# Fitting an antibody to a charged site on 3-dehydroquinate dehydratase

How does an antibody grip a surface where charged and oily groups sit side by side? This site on 3-dehydroquinate dehydratase from Bacillus cereus mixes arginines, glutamates and aromatic rings across loops and helices. A binder has to cover the nonpolar parts while compensating the charges it takes out of water.

The target sequence is: MKKVLLVNGPNLNRLGVREVNVYGKGTLATLEADMKQEAETMGVELECFQSNHEGAIIDRIHEAEDIYEGIILNPGAFTHYSYAIRDAIASISIPVIEVHISNIHQRESFRHESVTAAVCAGQIVGFGFYGYKLALFALMEKLREA

The starting antibody Fv is: VH: QVQLQESGPGLVKPSETLSLTCTVSGFSVSDAELHWVRQAPGKGLEWLGVIDGDGETIYNTPFTSRLTISVDTSKNQFSLKLSSVTAADTAVYYCARMKDDAFDHWGQGTLVTVSS VL: EIVLTQSPDFQSVTPKEKVTITCRASQSVKNYLHWYQQKPDQSPKLLIKHATELQSGIPSRFSGSGSGTDFTLTINSLEAEDAATYYCQQTSKALLTFGQGTKLEIK

Co-folded model of the target and the binder:
Amino acid sequence: MKKVLLVNGPNLNRLGVREVNVYGKGTLATLEADMKQEAETMGVELECFQSNHEGAIIDRIHEAEDIYEGIILNPGAFTHYSYAIRDAIASISIPVIEVHISNIHQRESFRHESVTAAVCAGQIVGFGFYGYKLALFALMEKLREA
Amino acid sequence: QVQLQESGPGLVKPSETLSLTCTVSGFSVSDAELHWVRQAPGKGLEWLGVIDGDGETIYNTPFTSRLTISVDTSKNQFSLKLSSVTAADTAVYYCARMKDDAFDHWGQGTLVTVSS
Amino acid sequence: EIVLTQSPDFQSVTPKEKVTITCRASQSVKNYLHWYQQKPDQSPKLLIKHATELQSGIPSRFSGSGSGTDFTLTINSLEAEDAATYYCQQTSKALLTFGQGTKLEIK
């Protein structure tokens, strides 16, 4: 059975915790449960990890190389300035697919650049939680091609 | 009408935590990129960090270990906490809204003095 | 990371003269360069965004030019009320940075 790691970066543990509105009430727990169910239907074991700490994310990326066949990564705000996470991704041989809930290109100018995307196998932005499922499908296709 | 206003203690003792609130009207904090900028007496502008409507933050490098920016959507406020302050943290502190990549509205600023 | 260097640091100027302030970036910021005016004891005020876009309510004697690494703020006919400190700012990359400022005084 193939193993995949889902990593969510800073403040993604706060999804759905703030003021509730009629639309968009997803939580991290809901996302993780939905993604594990989707992976199970594909015969894939998905493990989930979230941290607000740059070093913890780096360590987990390094450890993942020997355990998992790929990583789905939303680096949160680290997307825009963490060359340390970029270097961690570049140092491992398994594919990483970068995901963002929002379309970062529709936000303010300083959010347009991803310093991590250049070392990832691909990037998916602007599809909300569905983007994580798209990343899982894309990752499994890349693993089949290998 | 868009307005931002800083509030908080004007005097903070060394090693303690500086705490400020920005109260916003004319727009929702959940719909904006909200920044803190400071200016030491007689010095230039220094960007501290940003929070967006989802609570995502970016902090300037010198402050990553000491700075916390947070948002309270129910009060339409966002806040700054800077721990372990020294005299070097004496400055006028501004909150500002970013729109179309620039700071189109600023608070009037509040002076915080770090002194015994 | 991106250093913005303004020139001059200080200038004493006569009303009705043309004033030019430059801002040089250590690497390209494309057009994500903005100009602010700060009068004594006041908050900064946005003059120009995206290098050249004059903001509503700002007098037409102000203009901006440049792209990439070299930018200029121009005041075509200086008025006494323009005595202030001027800052450039880049928003091309996190982390955001300001220039050191240019102080204009009236002779």
């Amino acid at each position: 059975m193939k193993k995949v790691l889902l990593v969510n970066g800073p403040n993604l543990n706060r999804l759905g915790v703030r003021e509730v509105n009629v639309y968009g009430k997803g939580t991290l727990a809901t996302l993780e449960a939905d993604m594990k169910q989707e992976a199970e239907t594909m015969g894939v074991e998905l493990e989930c990890f979230q941290s607000n700490h740059e070093g913890a994310i780096i360590d987990r990326i390094h450890e993942a190389e020997d355990i998992y066949e790929g990583i789905i990564l939303n680096p949160g705000a680290f997307t825009h300035y963490s060359y340390a996470i970029r270097d961690a991704i570049a140092s491992i041989s398994i594919p990483v697919i970068e995901v963002h809930i929002s379309n970062i290109h529709q936000r303010e100018s300083f959010r347009h650049e991803s310093v991590t995307a250049a070392v990832c196998a691909g990037q998916i932005v602007g599809f909300g939680f569905y983007g994580y499922k798209l990343a899982l499908f894309a990752l499994m296709e890349k693993l089949r091609e290998a | 009408q868009v307005q931002l206003q800083e509030s908080g203690p004007g005097l903070v003792k060394p090693s303690e935590t500086l705490s400020l609130t920005c109260t916003v009207s004319g727009f929702s904090v959940s719909d904006a990129e909200l920044h803190w900028v400071r200016q030491a007496p007689g010095k230039g502008l220094e960007w501290l960090g940003v929070i967006d409507g989802d609570g995502e933050t970016i902090y300037n490098t010198p402050f990553t270990s000491r700075l916390t920016i947070s948002v309270d959507t129910s009060k339409n406020q966002f806040s700054l906490k800077l721990s372990s302050v020294t005299a070097a943290d004496t400055a006028v502190y501004y909150c500002a809204r970013m729109k179309d990549d620039a700071f189109d509205h600023w608070g009037q600023g509040t002076l915080v003095t770090v002194s015994s | 990371e991106i250093v913005l260097t303004q020139s001059p640091d200080f200038q004493s100027v006569t009303p009705k003269e043309k004033v030019t302030i430059t801002c040089r970036a250590s690497q390209s910021v494309k057009n994500y360069l903005h100009w602010y005016q700060q009068k004594p004891d006041q908050s900064p005020k946005l003059l120009i965004k995206h290098a050249t876009e004059l903001q509503s309510g700002i007098p037409s004697r102000f203009s901006g030019s440049g792209s990439g690494t070299d930018f200029t703020l121009t005041i075509n006919s200086l008025e006494a009320e323009d005595a202030a400190t001027y800052y450039c700012q880049q928003t091309s990359k996190a982390l955001l940075t300001f220039g050191q400022g240019t102080k204009l005084e009236i002779k």

Every structure and outcome here is a model's prediction, plausible but untested by experiment. Antibody residues are marked VH or VL, unmarked residues belong to the target, and numbering runs sequentially along each chain.

At the start, VH Glu33, VH Asp52 and VH Glu56 form salt bridges with Arg107 and Arg111. The ring of Phe110 lies against VH His35, VH Val50, VH Ile58, VH Met98 and VL Leu96. Each design is built on and compared with the parent, the best sequence so far.

## Design 1: VH p.Val50Trp + VH p.Gly53Gln + VH p.Met98Lys + VL p.Lys93Trp

These four replacements are computed to be strongly unfavorable and are dropped. In the parent, VH Val50 and VH Met98 touch Phe110, the VH Gly53 backbone bonds to Arg18, and VL Lys93 pairs with Glu113. The variant cannot be placed reliably. Crowding near Phe110 and a lost salt bridge are plausible causes, but neither is isolated.

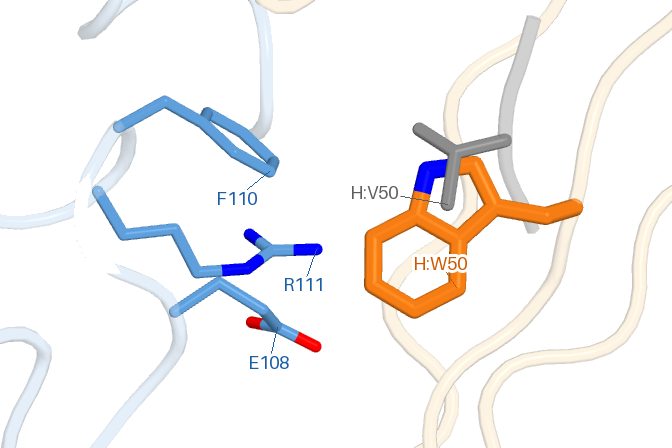
VH p.Val50Trp beside Glu108, Phe110 and Arg111, with the old side chain gray, the new one orange and target residues blue. In every panel, a dashed line is a polar contact in that particular model; only those that persist from model to model count as bonds in the text.

## Design 2: VH p.Asp52Gly + VH p.Gly55Asp

Moving an aspartate along CDR-H2 is computed to be favorable, and this design becomes the parent. VH position 52 trades its salt bridges to Arg107 and Arg111 for a backbone hydrogen bond to Arg18. VH position 55, previously bonded to Asn11 through its backbone, now lies against Arg18 and pairs with its charge. VH Asp54 also picks up Ser102 and Arg107. Spreading the acids over more arginines may explain the pair's gain.

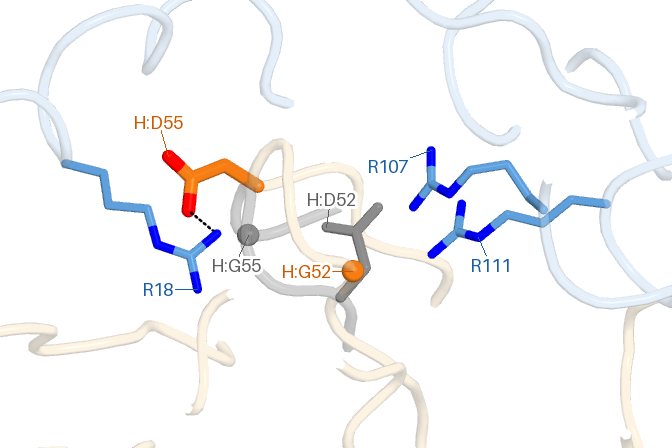
VH p.Asp52Gly + VH p.Gly55Asp with Arg18, Arg107 and Arg111.

## Design 3: VH p.His35Tyr + VH p.Met98Asp

This pair is computed to be unfavorable, so the parent stays. VH Tyr35 meets Phe110 as the histidine does. In CDR-H3, however, VH Met98 touches both Glu108 and Phe110, whereas aspartate loses the ring and brings a negative charge close to Glu108. Repulsion and lost nonpolar cover are likely costs, though the tyrosine may contribute.

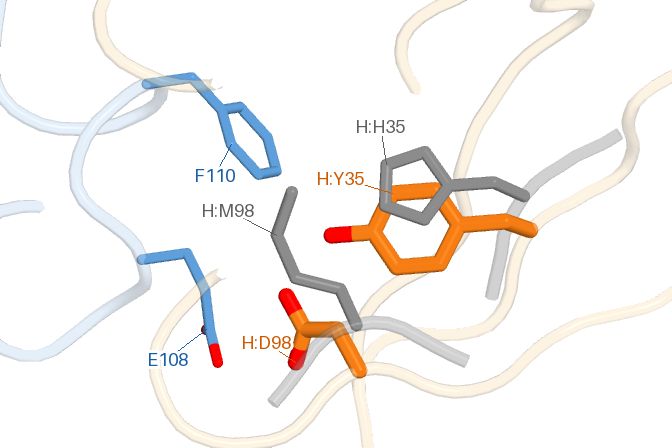
VH p.His35Tyr + VH p.Met98Asp with Glu108 and Phe110.

## Design 4: VH p.Gly53Pro

Proline here is computed to be about neutral and is not kept. It restricts the CDR-H2 backbone while preserving glycine's hydrogen bond to Arg18. VH Asp55 gains contacts with Asn11 and Arg14, but contacts elsewhere with His80, Tyr81 and Ser102 disappear, perhaps offsetting them.

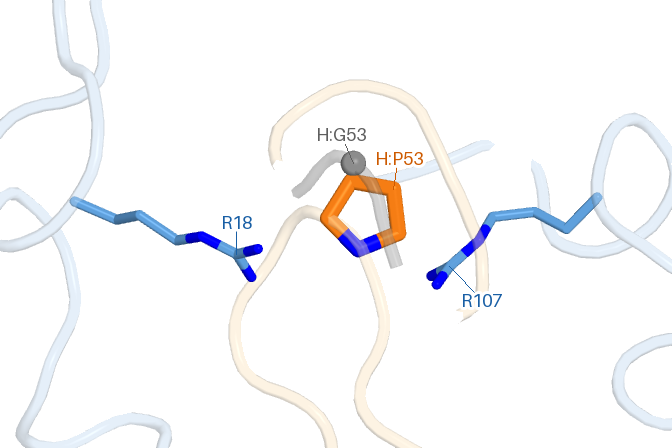
VH p.Gly53Pro with Arg18 and Arg107.

## Design 5: VH p.Ser30Tyr + VH p.Gly52Trp + VH p.Asp101Lys + VL p.Ala94Tyr

The combination is computed to be highly unfavorable and is discarded. No dependable pose emerges. Three small residues become aromatic, two near Arg18 and one near His80, Tyr81 and Phe110, where room may be limited. Lysine might seem a better neighbor for Glu108 than VH Asp101, but that aspartate also hydrogen-bonds to Ser109.

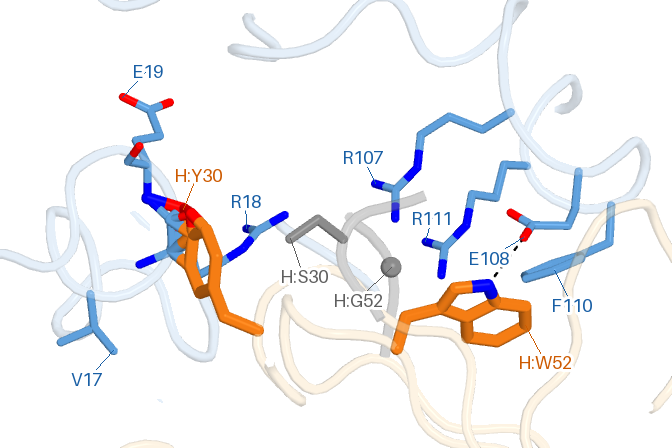
VH p.Ser30Tyr + VH p.Gly52Trp with target residues including Arg18, Glu19, Arg107 and Arg111.

## Design 6: VH p.His35Phe

This single replacement is computed to be slightly favorable and is carried forward. Both side chains reach from CDR-H1 to Phe110, and the less polar ring may suit that neighbor a little better. Polar contacts shift too: VH Glu56 takes over the Ser102 hydrogen bond from VH Asp54, while salt bridges from these acids to Arg111 and Arg107, respectively, are lost.

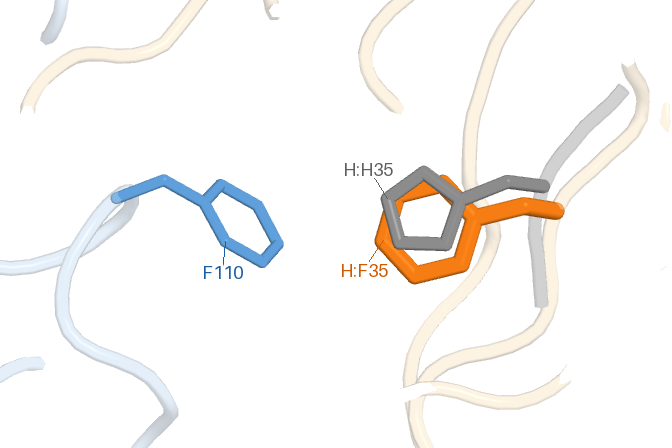
VH p.His35Phe beside Phe110.

## Design 7: VH p.Gly53Pro

On the new parent, proline is computed to make little difference and is left out. The backbone hydrogen bond at this position moves from Arg18 to Arg107. VH Glu56 regains its salt bridge with Arg111 while VH Glu33 loses its packing against Glu108, apparently an even exchange.

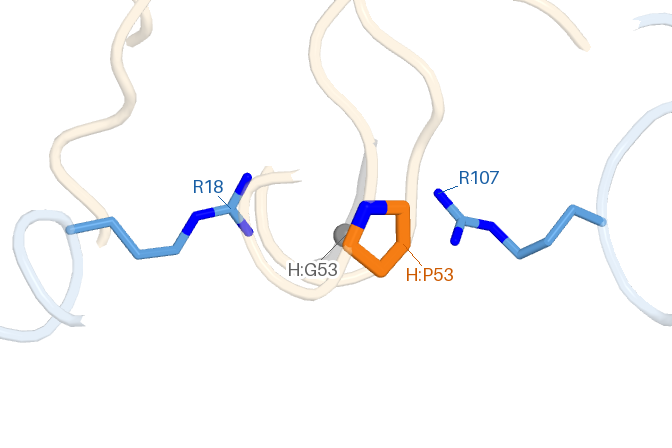
VH p.Gly53Pro near Arg18 and Arg107.

## Design 8: VH p.Phe35His + VL p.Gln55Glu

Together these are computed to be probably unfavorable, and neither is adopted. VH His35 still touches Phe110, and VL position 55 in CDR-L2 has no consistent target contact in either form. Elsewhere, VH Asp55 loses Arg18 and approaches the like-charged Glu19. That could be costly, but the replaced residues' own contacts do not explain it.

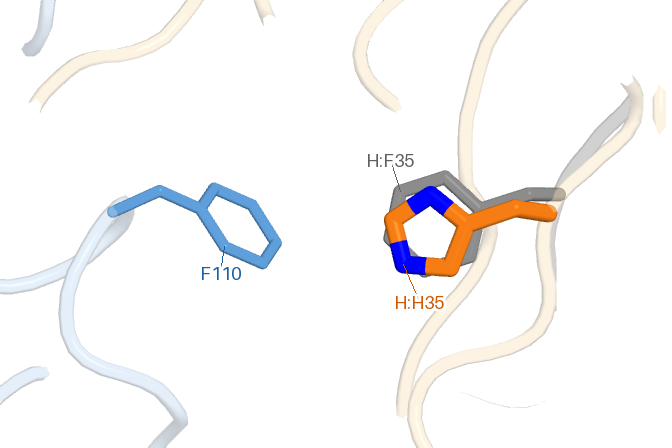
VH p.Phe35His beside Phe110.

## Design 9: VL p.Glu53Thr

Removing this CDR-L2 charge is computed to be roughly neutral, leaving the parent in place. Neither glutamate nor threonine steadily engages the target. VH Asp55 again leaves Arg18 and nears Glu19, this time without an overall penalty, which cautions against blaming that shift alone for design 8.

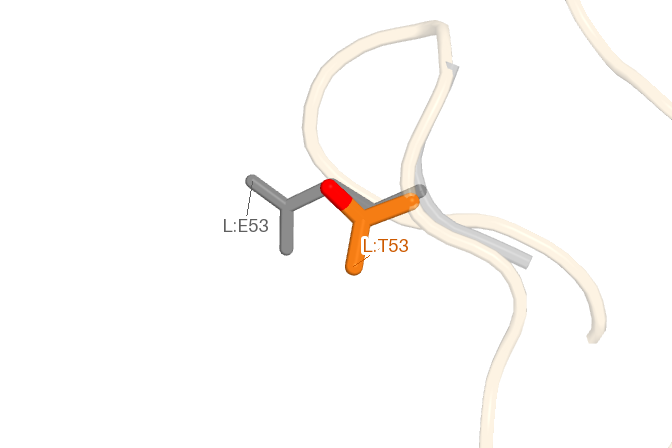
VL p.Glu53Thr, with no target residue close enough to draw.

## Design 10: VH p.Gly53Tyr

Tyrosine is computed to be neither favorable nor unfavorable and is not retained. It keeps glycine's backbone bond to Arg18, rests against Val20 and Arg107, and hydrogen-bonds to Arg107. Neighboring VH residues meanwhile lose contacts with Asn11, His80 and Ser102. A large ring evidently fits, but its gains may come at the rest of the loop's expense.

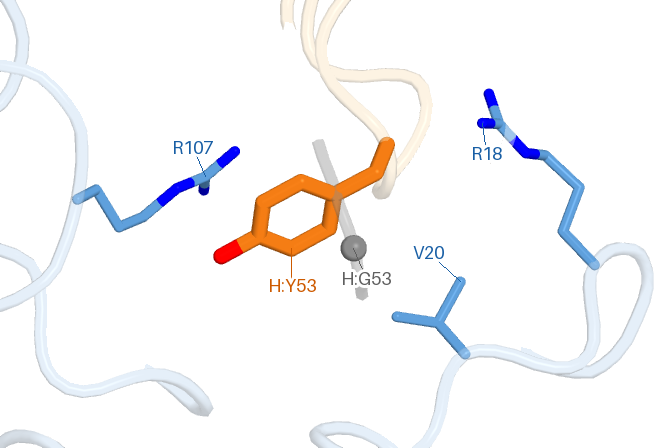
VH p.Gly53Tyr with Arg18, Val20 and Arg107.

## Design 11: VH p.Phe35His + VH p.Gly53Pro + VH p.Phe103Tyr + VL p.Thr52Ser

This set is computed to be slightly unfavorable and is set aside. VH His35 maintains contact with Phe110, but VH Pro53 only grazes Arg18 and Arg107, without glycine's backbone bond. VH position 103 and VL position 52 make no lasting target contact before or after. The missing bond is one possible source of the small loss.

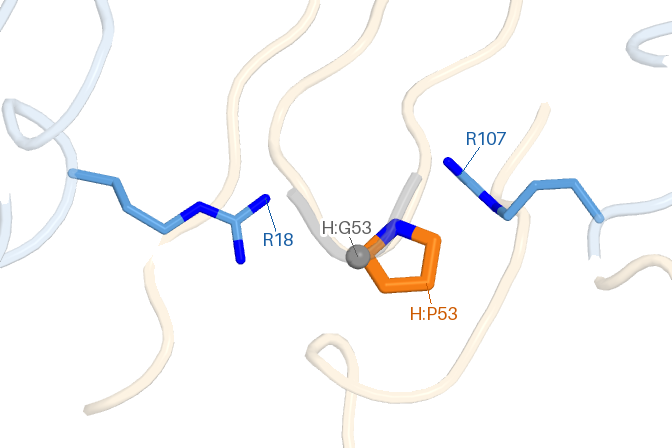
VH p.Gly53Pro alongside Arg18 and Arg107.

## Design 12: VH p.Phe35His + VL p.Thr52Ser

These two are computed to be essentially neutral, so the parent stands. Histidine takes phenylalanine's place against Phe110, and VL Ser52, like the threonine, has no steady target partner. Read with design 6, this suggests that any preference between the two rings is small.

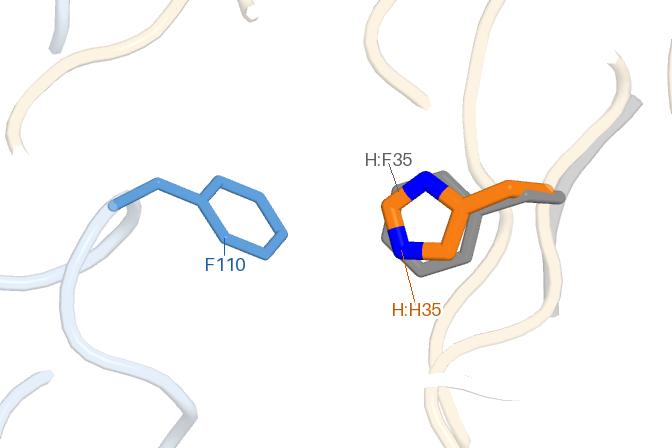
VH p.Phe35His next to Phe110.

## Design 13: VH p.Glu33Lys + VH p.Glu56Leu

Replacing both glutamates is computed to be strongly unfavorable, and the design is dropped. In the parent, VH Glu33 pairs with Arg107 and Arg111, while VH Glu56 pairs with Arg107 and hydrogen-bonds to Ser102. The variant has no trustworthy pose. Reversing one charge and erasing the other probably leaves these arginines facing a poorly matched surface.

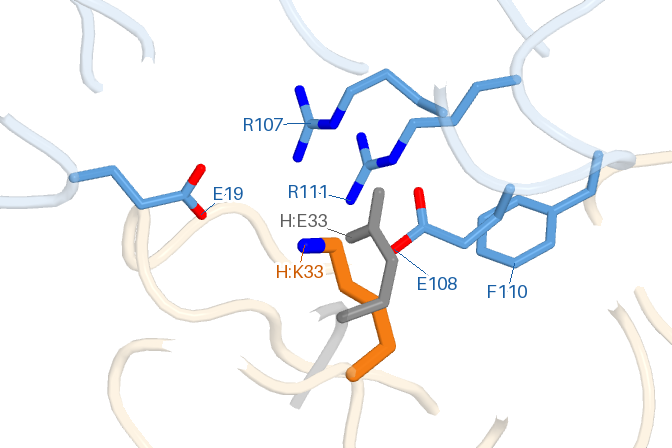
VH p.Glu33Lys with Glu19, Arg107, Glu108, Phe110 and Arg111.

## Design 14: VH p.Phe35His + VH p.Gly53Pro + VH p.Asp54Glu + VL p.Glu53Thr

This set is computed to be slightly favorable, and all four replacements enter the parent. VH His35 keeps the Phe110 contact and VH Pro53 the backbone bond to Arg18. VH Glu54, like the aspartate, only brushes the target, and VL position 53 remains uninvolved.

The clearest gain is at VH Asp55, which adds a salt bridge to Arg14 and contacts with Asn11. Similar contacts appear in the neutral design 4, however, so they are an incomplete explanation, and no single replacement can take the credit.

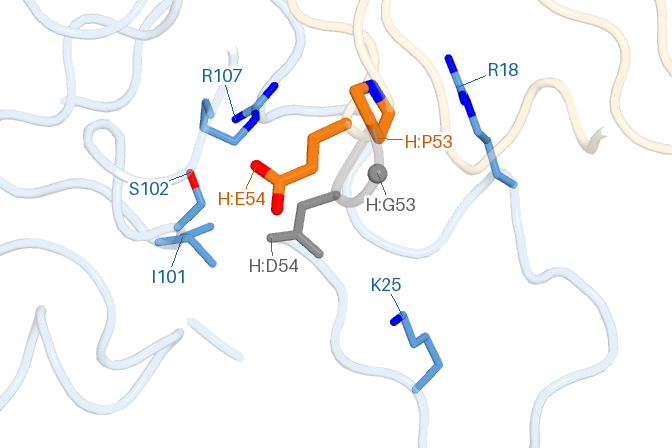
VH p.Gly53Pro + VH p.Asp54Glu with Arg18, Lys25, Ile101, Ser102 and Arg107.

## Design 15: VH p.Ile58Gln + VL p.Ser92Gln

The two glutamines are computed to be unfavorable and are not kept. VH Ile58 in CDR-H2 spans Ala77, Tyr81 and Phe110, whereas glutamine retains the rings but loses Ala77. VL position 92 in CDR-L3 skims Ser109 and Phe110 either way. A polar amide probably suits this hydrophobic patch less well than a branched hydrocarbon.

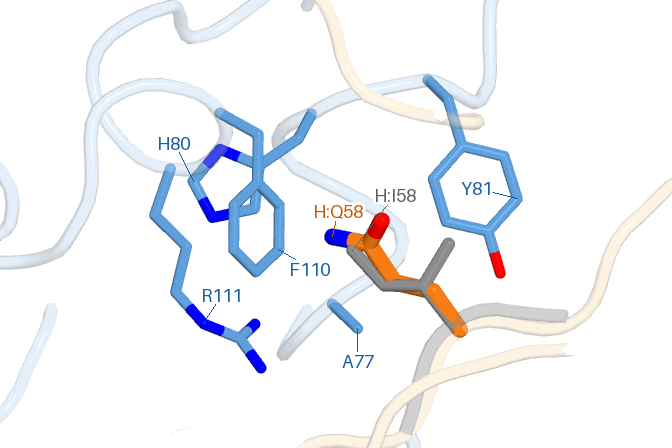
VH p.Ile58Gln with Ala77, His80, Tyr81, Phe110 and Arg111.

## Design 16: VH p.Asp55Gly + VL p.Tyr32Glu

The parent stays, because this pair is computed to be unfavorable. VH Gly55 preserves the backbone bond to Asn11 but cannot form aspartate's salt bridges with Arg14 and Arg18. In CDR-L1, VL Glu32 keeps tyrosine's contact with Ser109 and adds a hydrogen bond, although VL Thr91 loses one there. The missing salt bridges seem the likeliest cost.

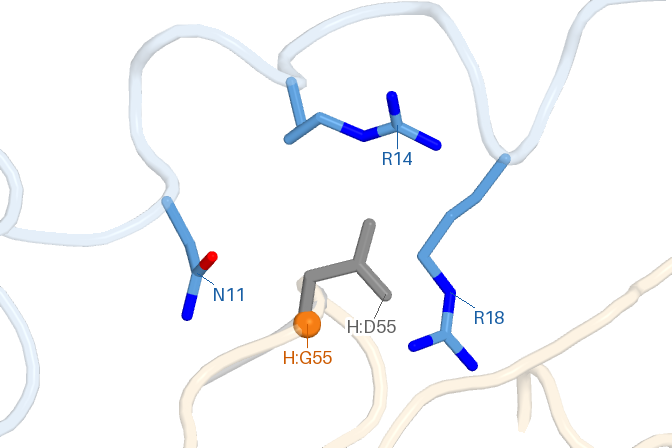
VH p.Asp55Gly with Asn11, Arg14 and Arg18.

## Design 17: VL p.Thr52Ser

Serine is computed to be about neutral and is not carried forward. The replacement removes a methyl group from a CDR-L2 position that has no stable hold on the target either way, consistent with the unchanged outcome.

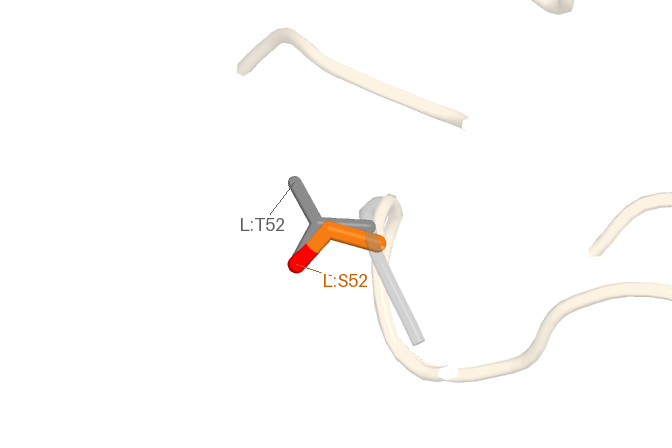
VL p.Thr52Ser, with no target residue near enough to show.

## Design 18: VH p.Glu33Asp + VH p.Glu54Asp + VH p.Asp55Gly + VL p.Tyr32Val

Shortening these four residues is computed to be unfavorable, and the parent remains. VH Asp33 still pairs with Arg107 and Arg111, but loses glutamate's packing and sits close to the negative Glu108. VH Gly55 gives up the salt bridges to Arg14 and Arg18. VH Asp54 gains one to Arg107 and VL Val32 still touches Ser109, apparently too little to compensate.

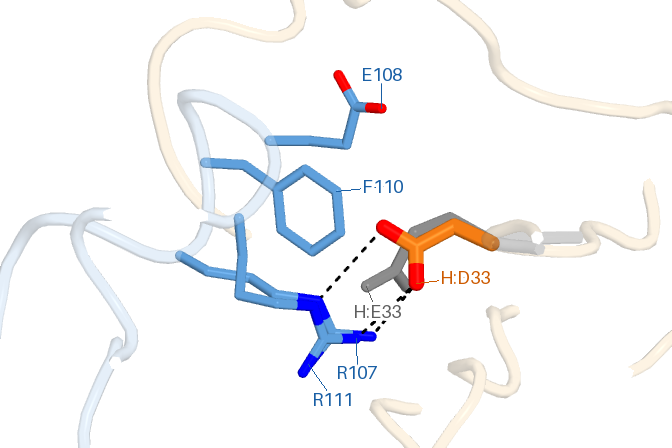
VH p.Glu33Asp with Arg107, Glu108, Phe110 and Arg111.

## The resulting antibody

The best overall is design 14: VH: QVQLQESGPGLVKPSETLSLTCTVSGFSVSDAELHWVRQAPGKGLEWLGVIGPEDETIYNTPFTSRLTISVDTSKNQFSLKLSSVTAADTAVYYCARMKDDAFDHWGQGTLVTVSS VL: EIVLTQSPDFQSVTPKEKVTITCRASQSVKNYLHWYQQKPDQSPKLLIKHATTLQSGIPSRFSGSGSGTDFTLTINSLEAEDAATYYCQQTSKALLTFGQGTKLEIK

It carries VH p.Asp52Gly + VH p.Gly53Pro + VH p.Asp54Glu + VH p.Gly55Asp + VL p.Glu53Thr, with VH position 35 back at its original histidine. It is computed to be far more favorable than the start, with moderate confidence in the modelled interface.

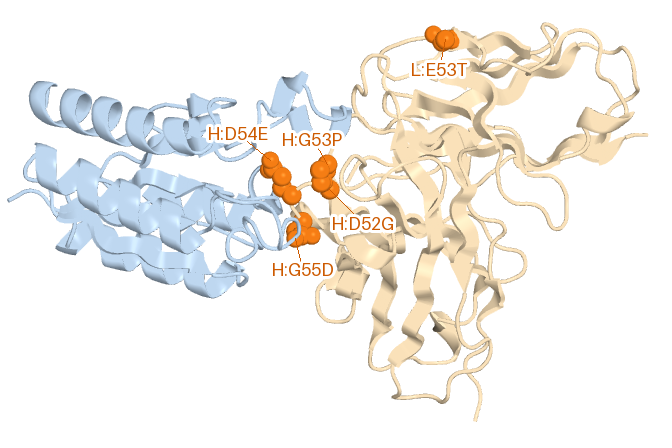
The final complex, with the target pale blue, the antibody pale orange and side chains that differ from the start as orange spheres.

## What this target wants from a binder

The predictions favor acids facing both groups of arginines: VH Glu33 and VH Glu56 toward Arg107 and Arg111, and VH Asp55 toward Arg14 and Arg18. That aspartate arrives together with VH Gly52, whose backbone also engages Arg18.

Around Phe110, they favor nonpolar cover from VH Val50, VH Ile58, VH Met98 and VL Leu96, with histidine or phenylalanine at VH position 35. VH Asp101 and VL Thr91 supply hydrogen bonds to Ser109, and VL Lys93 pairs with Glu113. There is latitude at VH position 53, which accepts glycine, proline or tyrosine, and at VL positions 52 and 53.

The warnings come from combined replacements, so they remain inferences. The predictions argue against removing or reversing the arginine-facing acids, putting an acid at VH position 98 beside Glu108, making VH position 58 polar, and crowding VH positions 50 or 52 with tryptophan.